# A minibinder against a DUF1819 family protein

The target is a DUF1819 family protein from Burkholderiaceae.

Target sequence: MLGRVAVGVYNAEISAGSLLIPESRRIATLLLSHPSDEQWEAALNDENLLQKKPATARRQARLIRKRLETLDDEGLQLVAGGDSELCRQVLLAAAMRHSRLLSDFIRDVYAADLRRLEHTLNHRQWDGFLAECEHRDETVAQWAVSTREKLFQVIVRILFEAKYLDSTRQRGLTPPLAHPRAKAYLRQLGDLETLERLELLA

Starting binder sequence: GLSTRERIAEAKWFIAFFAKALPELYKQYDFVKKNPTKDSADQLEFLEDEIKEHKEWLSMYKEFLIELKAELARKIANGIPDIN

Predicted complex (target, then binder):
Amino acid sequence: MLGRVAVGVYNAEISAGSLLIPESRRIATLLLSHPSDEQWEAALNDENLLQKKPATARRQARLIRKRLETLDDEGLQLVAGGDSELCRQVLLAAAMRHSRLLSDFIRDVYAADLRRLEHTLNHRQWDGFLAECEHRDETVAQWAVSTREKLFQVIVRILFEAKYLDSTRQRGLTPPLAHPRAKAYLRQLGDLETLERLELLA
Amino acid sequence: GLSTRERIAEAKWFIAFFAKALPELYKQYDFVKKNPTKDSADQLEFLEDEIKEHKEWLSMYKEFLIELKAELARKIANGIPDIN
């Protein structure tokens, strides 16, 4: 019975990058062509689609692809062709669908701060959040301090890029209005949990 | 929210954390450089990016700490309570 333990609820995969908006648009455009493995590799390596150093490009492309593969072609179109605000919010949704850690942080820390009329995110909240995550998934206790702090900085960067924070330094809460097309898309996709979290509902 | 004194403590914590982390990154860099494998080029690229990022965070928090200390000094000079 013990040899069948599943992988934990949380992982640290978002540590590989932020929201990566311009890169995500380019990857979404590529994915809409339904590339073969060879076409994928050629776009990244030979054409240098992300315009980055090789190892960086591979890391970022892997993360972006995992996020975008939580969507369908309609979602990819919103990322590739939507206006800036729509793209940003669909990408945040994809990041939440990929990362339970990010999704739970938005519910348990960001939305809670808004309800309490807090003005900023603080690092003290991060420690408490991870302690609660450890209760849900004891493998979180195994994360090195450097991993934990990298994750905080990445989540802050993601929220800043999504316009949920005014800066990565001050971390002032600036919740945007949920874009009607992003909400409609998540409703049609049947992901009501991500929809609620995008709208910052409890 | 955090008071200005609490924000100062937070900034000092991050400064100490990144300042401690940087020597460890340089140590890892030197180790990879002296012990080449097929993955060395990718590992060195990653470590270079991490070192650059840590330097940027350290510099940013050092600047922020200066600003926070000035803010606290203004509150004290004007008799403003340090609450948020």

All structures and effects here are computed rather than measured, with each effect judged by comparing predicted interfaces.

## Phe14→Met

The predicted effect of Phe14→Met is strongly negative. In the starting binder, which serves as the working design, Phe14 sits on helix 1 and rests against the target's His123 and Phe152. Methionine only grazes target His123, Glu149 and Gln153, and a new contact between binder Phe17 and target Ser146 does not make up the difference. A flexible chain is probably a poor substitute for a flat ring beside two aromatic residues.

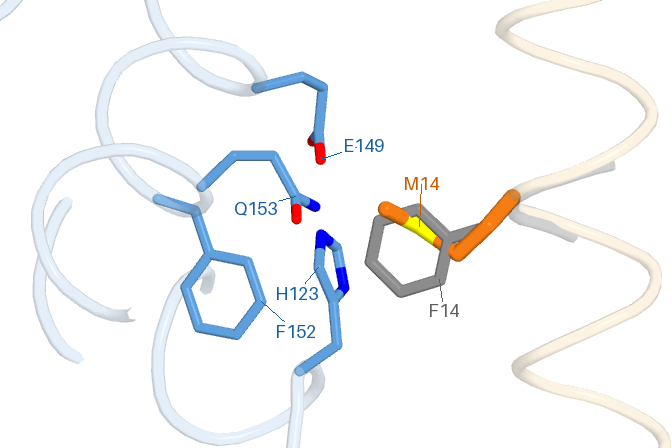
Phe14→Met, with the old side chain in gray, the new one in orange, and target His123, Glu149, Phe152 and Gln153 in blue. Each close-up shows one of several predicted models, with close polar atoms joined by dashes; only those that persist from model to model count as bonds in the text.

## Tyr61→Phe

The Tyr61→Phe mutant is expected to be a much weaker binder. Tyr61, on the binder's helix 2, hydrogen bonds to target Arg171. Phenylalanine lacks the hydroxyl and makes only slight contact with target Gln153 and Arg171, although binder Trp57 gains packing against target Lys150. Since the ring is retained, the loss suggests that the polar tip matters.

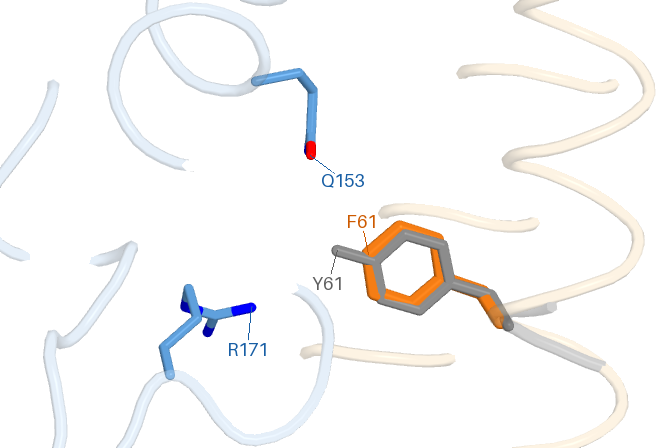
Tyr61→Phe beside target Gln153 and Arg171.

## Glu50→Gln

Glu50→Gln has a negative predicted effect. The helix 2 glutamate forms a salt bridge with target Lys150, whereas the similarly sized but neutral glutamine hardly engages it. The salt bridge between binder Asp49 and target Lys53 also disappears, so the cost may reflect the loss of both charge pairs.

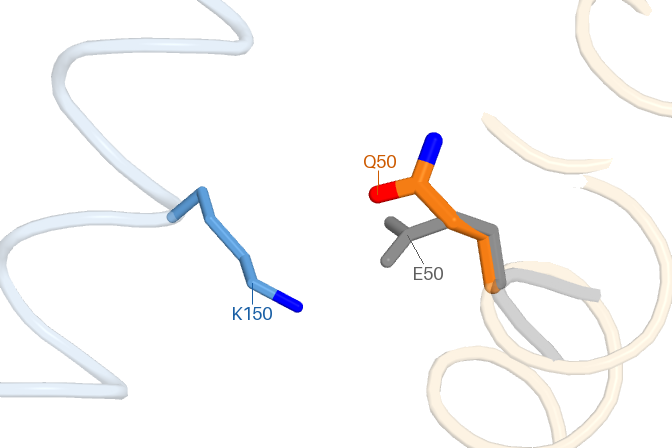
Glu50→Gln with target Lys150.

## Glu10→Gln

With Glu10→Gln, predicted binding is far weaker. Glu10, on helix 1, lies against target His123, hydrogen bonds to that residue's backbone and forms a salt bridge with target Arg171. The mutant cannot be placed reliably on the target, so its contacts are unknown. Because glutamine keeps nearly the same shape, the charged carboxylate is the likely requirement.

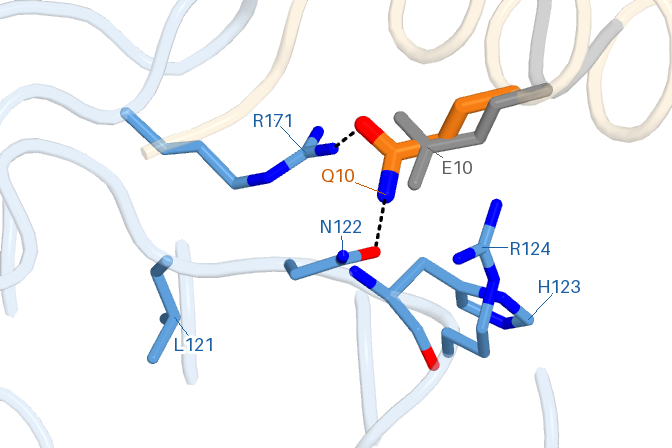
Glu10→Gln among target Asn122, His123, Arg124 and Arg171.

## Glu53→Tyr

Glu53→Tyr is expected to weaken binding greatly. Like Glu50 one turn earlier on helix 2, Glu53 pairs with target Lys150. Tyrosine gives up that salt bridge for a glancing contact with target Gln153, and binder Asp49 again loses its bridge to target Lys53. An acid appears to suit this spot better than a bulky neutral ring.

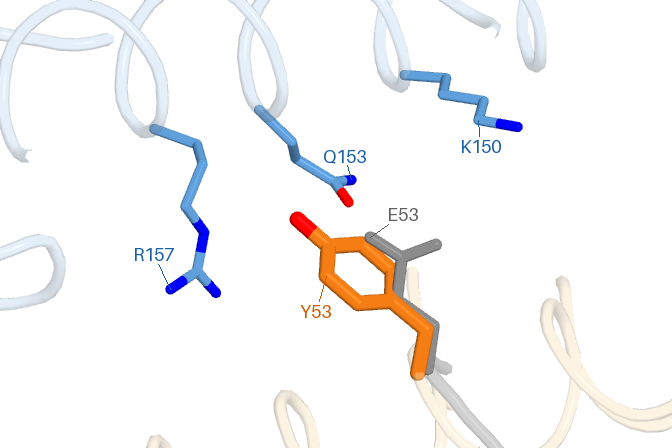
Glu53→Tyr near target Lys150, Gln153 and Arg157.

## Glu67→Trp

For Glu67→Trp, the predicted effect is large and negative. Glu67 lies toward the far end of helix 2, where it forms a salt bridge with target Arg169. Tryptophan can in principle stack against arginine, but no dependable bound arrangement emerges. Lost charge, added bulk or both could be responsible.

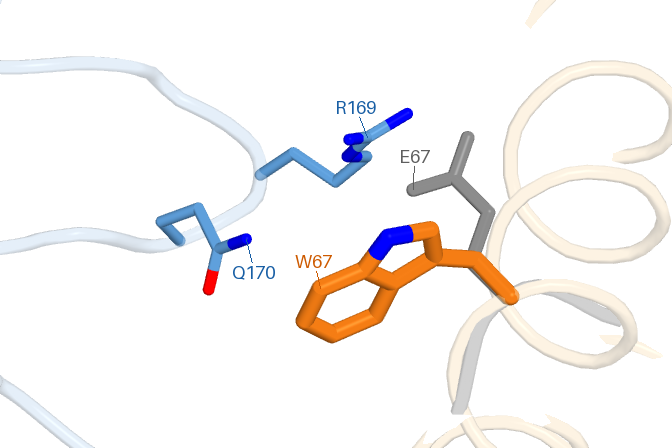
Glu67→Trp laid onto the working design's pose, with target Arg169 and Gln170.

## Glu67→Arg

A much weaker binder is also predicted for Glu67→Arg. The mutation replaces the acidic partner of target Arg169 with another positive charge. Repulsion is plausible, though the mutant's position on the target is too uncertain to show it.

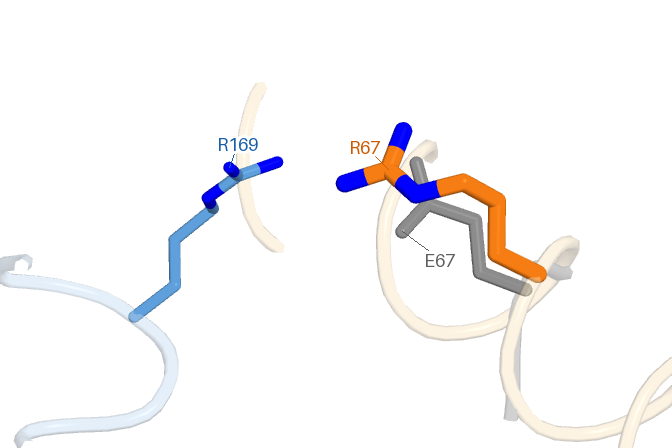
Glu67→Arg with target Arg169.

## Glu67→Tyr

The predicted effect of Glu67→Tyr is strongly negative. Tyrosine can hydrogen bond but cannot reproduce the charge pair with target Arg169, and the modelled complex is again unreliable. Tryptophan, arginine and tyrosine all remove the negative charge, which is the simplest explanation for their shared result.

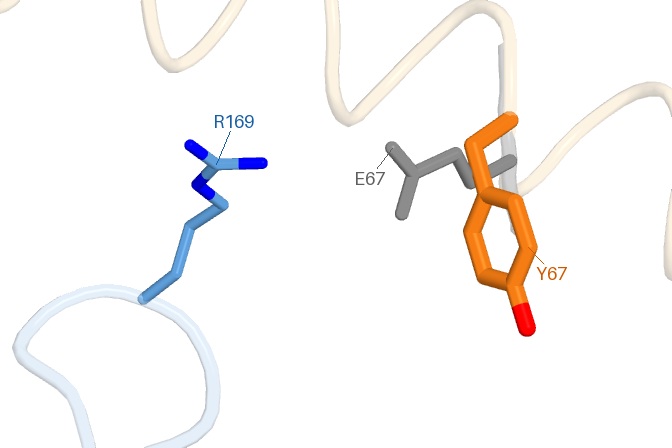
Glu67→Tyr with target Arg169.

## Phe64→Val

Phe64→Val gives what is expected to be a far weaker binder. The phenylalanine ring on helix 2 lies against target Arg169 and Gln170, while the mutant has no trustworthy placement. Valine is probably too short to cover the same surface, and its branched side chain is also less favorable in a helix.

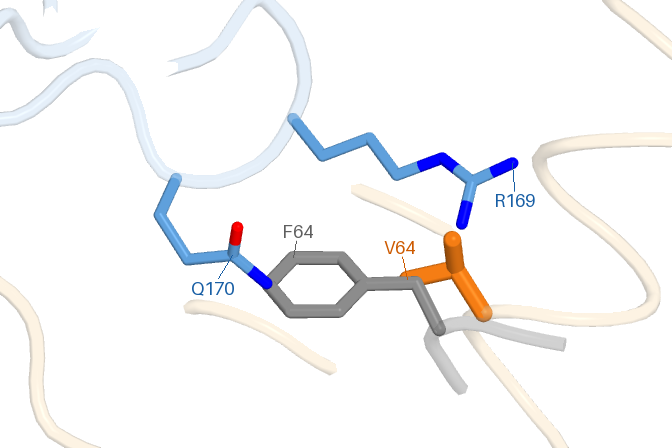
Phe64→Val beside target Arg169 and Gln170.

## Glu10→Pro

Predicted binding falls sharply with Glu10→Pro. Proline removes the carboxylate that links the target's His123 backbone and Arg171, and the binder's position becomes uncertain. Proline may also distort helix 1, but the glutamine mutant suggests that losing the charge is damaging enough.

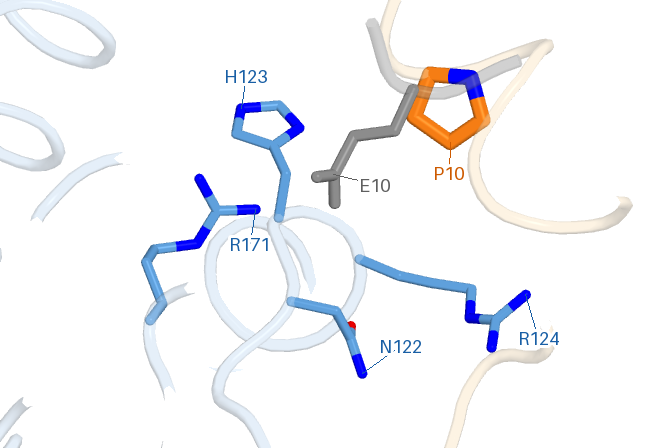
Glu10→Pro laid onto the working design's pose, with target Asn122, His123, Arg124 and Arg171.

## Phe46→His

The Phe46→His mutant is expected to be a weaker binder. Both rings pack against target Arg59 from helix 2, so the contacts alone do not explain the result. The smaller, more polar histidine may offer the arginine a less favorable surface.

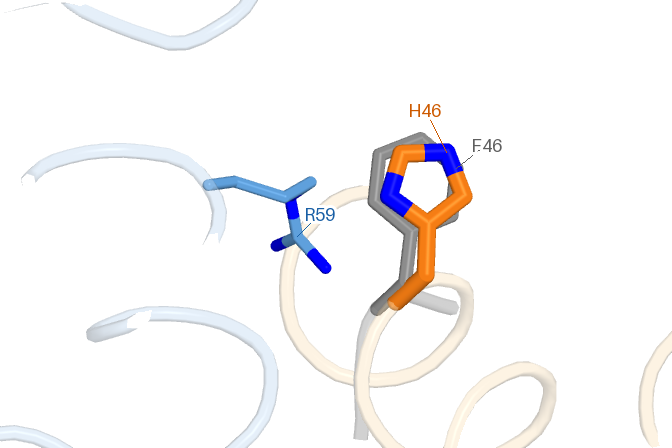
Phe46→His with target Arg59.

## Glu10→Ala

Glu10→Ala has a strongly negative predicted effect. The binder shifts on the target, and the alanine touches target Leu201 instead of His123 and Arg171. Binder Trp13, Phe18 and Asp42 lose their packing against target His123, Gln153 and Ala55, respectively. Alanine suits helices well, which suggests that the glutamate's own interactions help hold the binder in register.

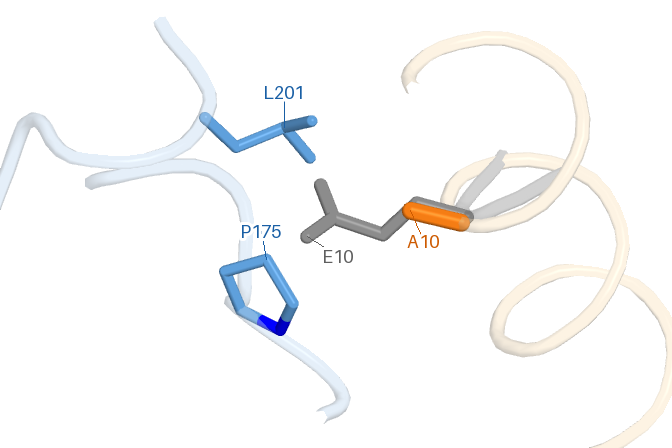
Glu10→Ala with the old binder laid onto the new pose, near target Pro175 and Leu201.

## Phe14→Lys

Much weaker binding is predicted for Phe14→Lys. Lysine trades the packing against target His123 and Phe152 for a salt bridge with target Glu149, and binder Phe17 gains contact with target Ser146. Hydrogen bonds are lost from binder Glu10, Glu45 and Tyr61 to the target's His123 backbone, Thr56 and Arg171, respectively. A new charge pair apparently cannot repay the lost packing and wider disturbance.

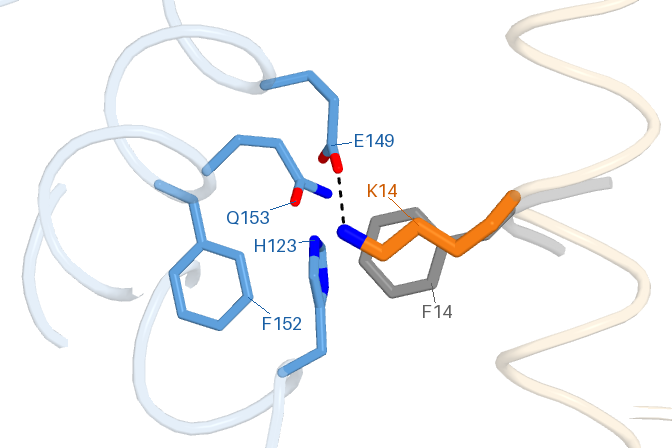
Phe14→Lys among target His123, Glu149, Phe152 and Gln153.

## Phe14→Tyr

The predicted effect of Phe14→Tyr is large and negative. Tyrosine keeps the packing against target His123 and Phe152 and adds hydrogen bonds to target Glu149 and Gln153, while binder Phe18 loses contact with Gln153. These changes do not readily explain so large a drop. One possibility is that accommodating the hydroxyl costs more than its hydrogen bonds return.

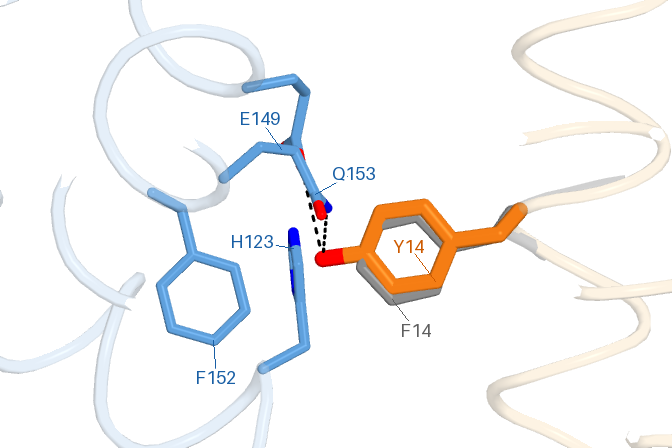
Phe14→Tyr among target His123, Glu149, Phe152 and Gln153.

## Phe18→Trp

Phe18→Trp has a positive predicted effect and is carried into the working design. On helix 1, phenylalanine rests against target Gln153, whereas the larger tryptophan lies against target Glu149. Binder Tyr61 gives up its hydrogen bond to target Arg171 and now both packs against and hydrogen bonds to Gln153. Binder Trp57 also gains contact with target Lys150. The benefit may come from this collectively closer fit around the target helix as much as from the indole itself.

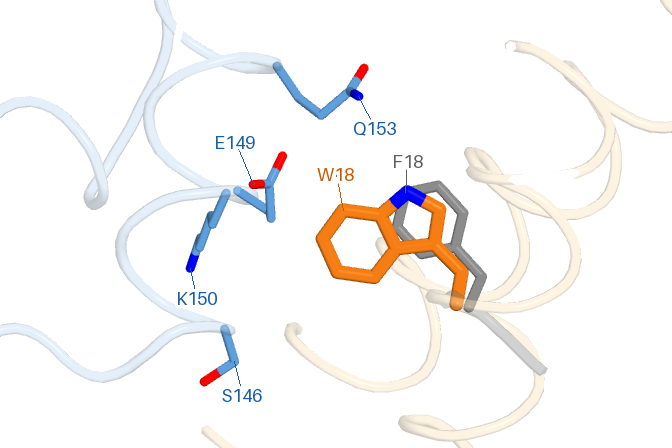
Phe18→Trp beside target Ser146, Glu149, Lys150 and Gln153.

## Phe14→Met in the Trp18 background

Made in the new working design, Phe14→Met is again expected to give a far weaker binder. This time methionine keeps the packing against target His123 and Phe152, so no lost contact accounts for the result. Taken with the lysine and tyrosine mutants, it suggests a site that prefers the particular shape of a plain, nonpolar ring.

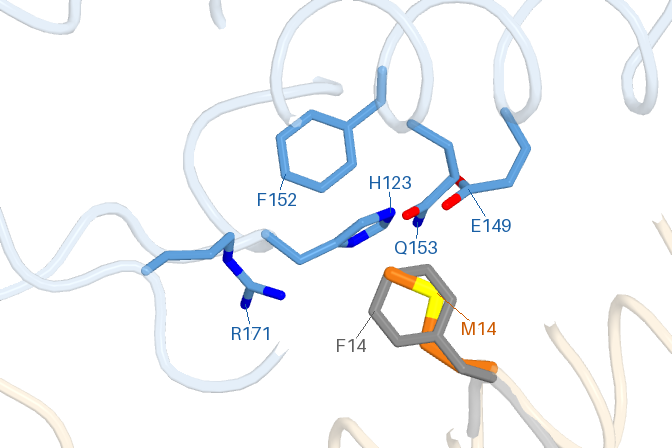
Phe14→Met in the Trp18 background, with target His123, Glu149, Phe152, Gln153 and Arg171.

## His54→Tyr

The His54→Tyr mutant is expected to be a stronger binder, and Tyr54 joins Trp18 in the working design. Histidine at this helix 2 position has no consistent contact with the target, and tyrosine only brushes target Ser146. So slight a contact does not explain the gain. The larger ring might support neighboring binder side chains.

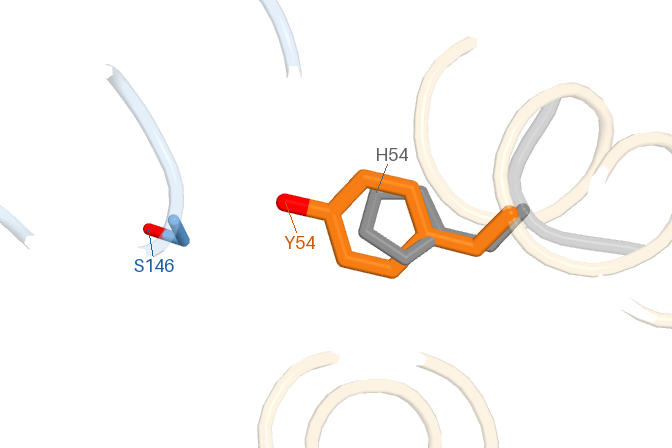
His54→Tyr near target Ser146.

## Phe64→Gln

For Phe64→Gln, the predicted effect is strongly negative, and the working design keeps Phe64. Glutamine still lies against target Arg169 and adds a hydrogen bond to its backbone, but the packing against target Gln170 is gone. As with valine, the result suggests that a broad ring spanning both residues is hard to replace.

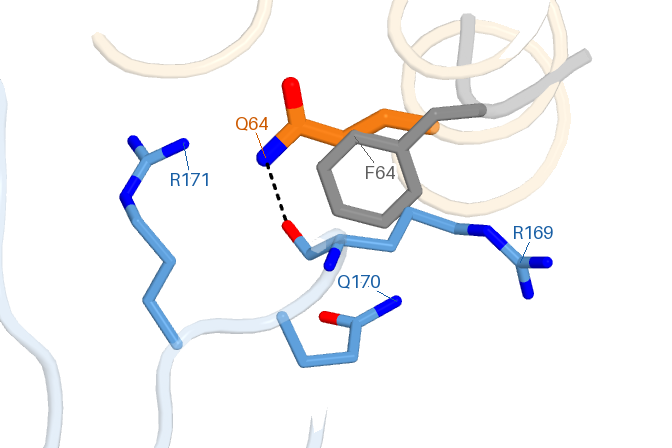
Phe64→Gln beside target Arg169, Gln170 and Arg171.

## Phe18→Trp/His54→Tyr

The best design overall carries Phe18→Trp/His54→Tyr. It is expected to be a much stronger binder than the starting design, and its interface is predicted with confidence.

Final binder sequence: GLSTRERIAEAKWFIAFWAKALPELYKQYDFVKKNPTKDSADQLEFLEDEIKEYKEWLSMYKEFLIELKAELARKIANGIPDIN

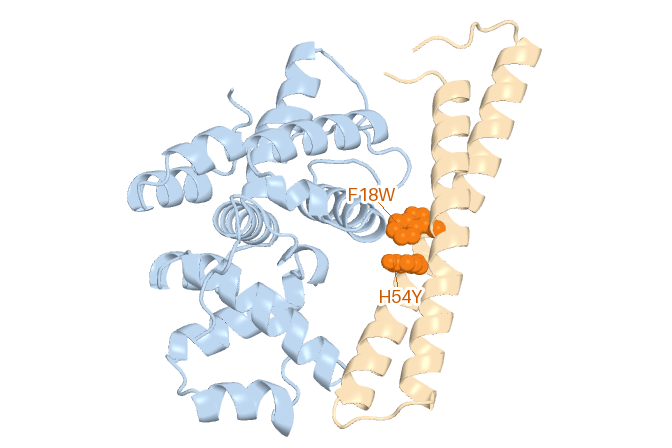
The whole final complex, with the target in pale blue, the binder in pale orange, and binder Trp18 and Tyr54 as orange spheres.

## What the predictions favor

The predictions favor acidic binder residues facing the target's basic side chains: Glu10 for Arg171 and the His123 backbone, Glu50 and Glu53 for Lys150, and Glu67 for Arg169. Binder Asp42, Glu45, Glu48 and Asp49 add a polar network with target Lys53, Thr56, Arg58 and Arg59 in the final model, although no mutation tests them directly.

Among these charges, the predictions favor aromatic packing. Binder Phe14 suits target His123 and Phe152, Phe46 suits Arg59, and Phe64 suits Arg169 and Gln170. Tryptophan is preferred over phenylalanine at binder position 18, against target Glu149, and tyrosine over histidine at position 54. Binder Tyr61 meets target Gln153 in the final model, and its hydroxyl appears valuable, though it is tested only in the starting design.

The changes to avoid are neutralizing or reversing the tested acids, and replacing the phenylalanines at positions 14, 46 and 64 with smaller, more flexible or more polar residues. At positions 14 and 64, the predictions favor the plain ring even over a replacement that makes a new polar bond to the target.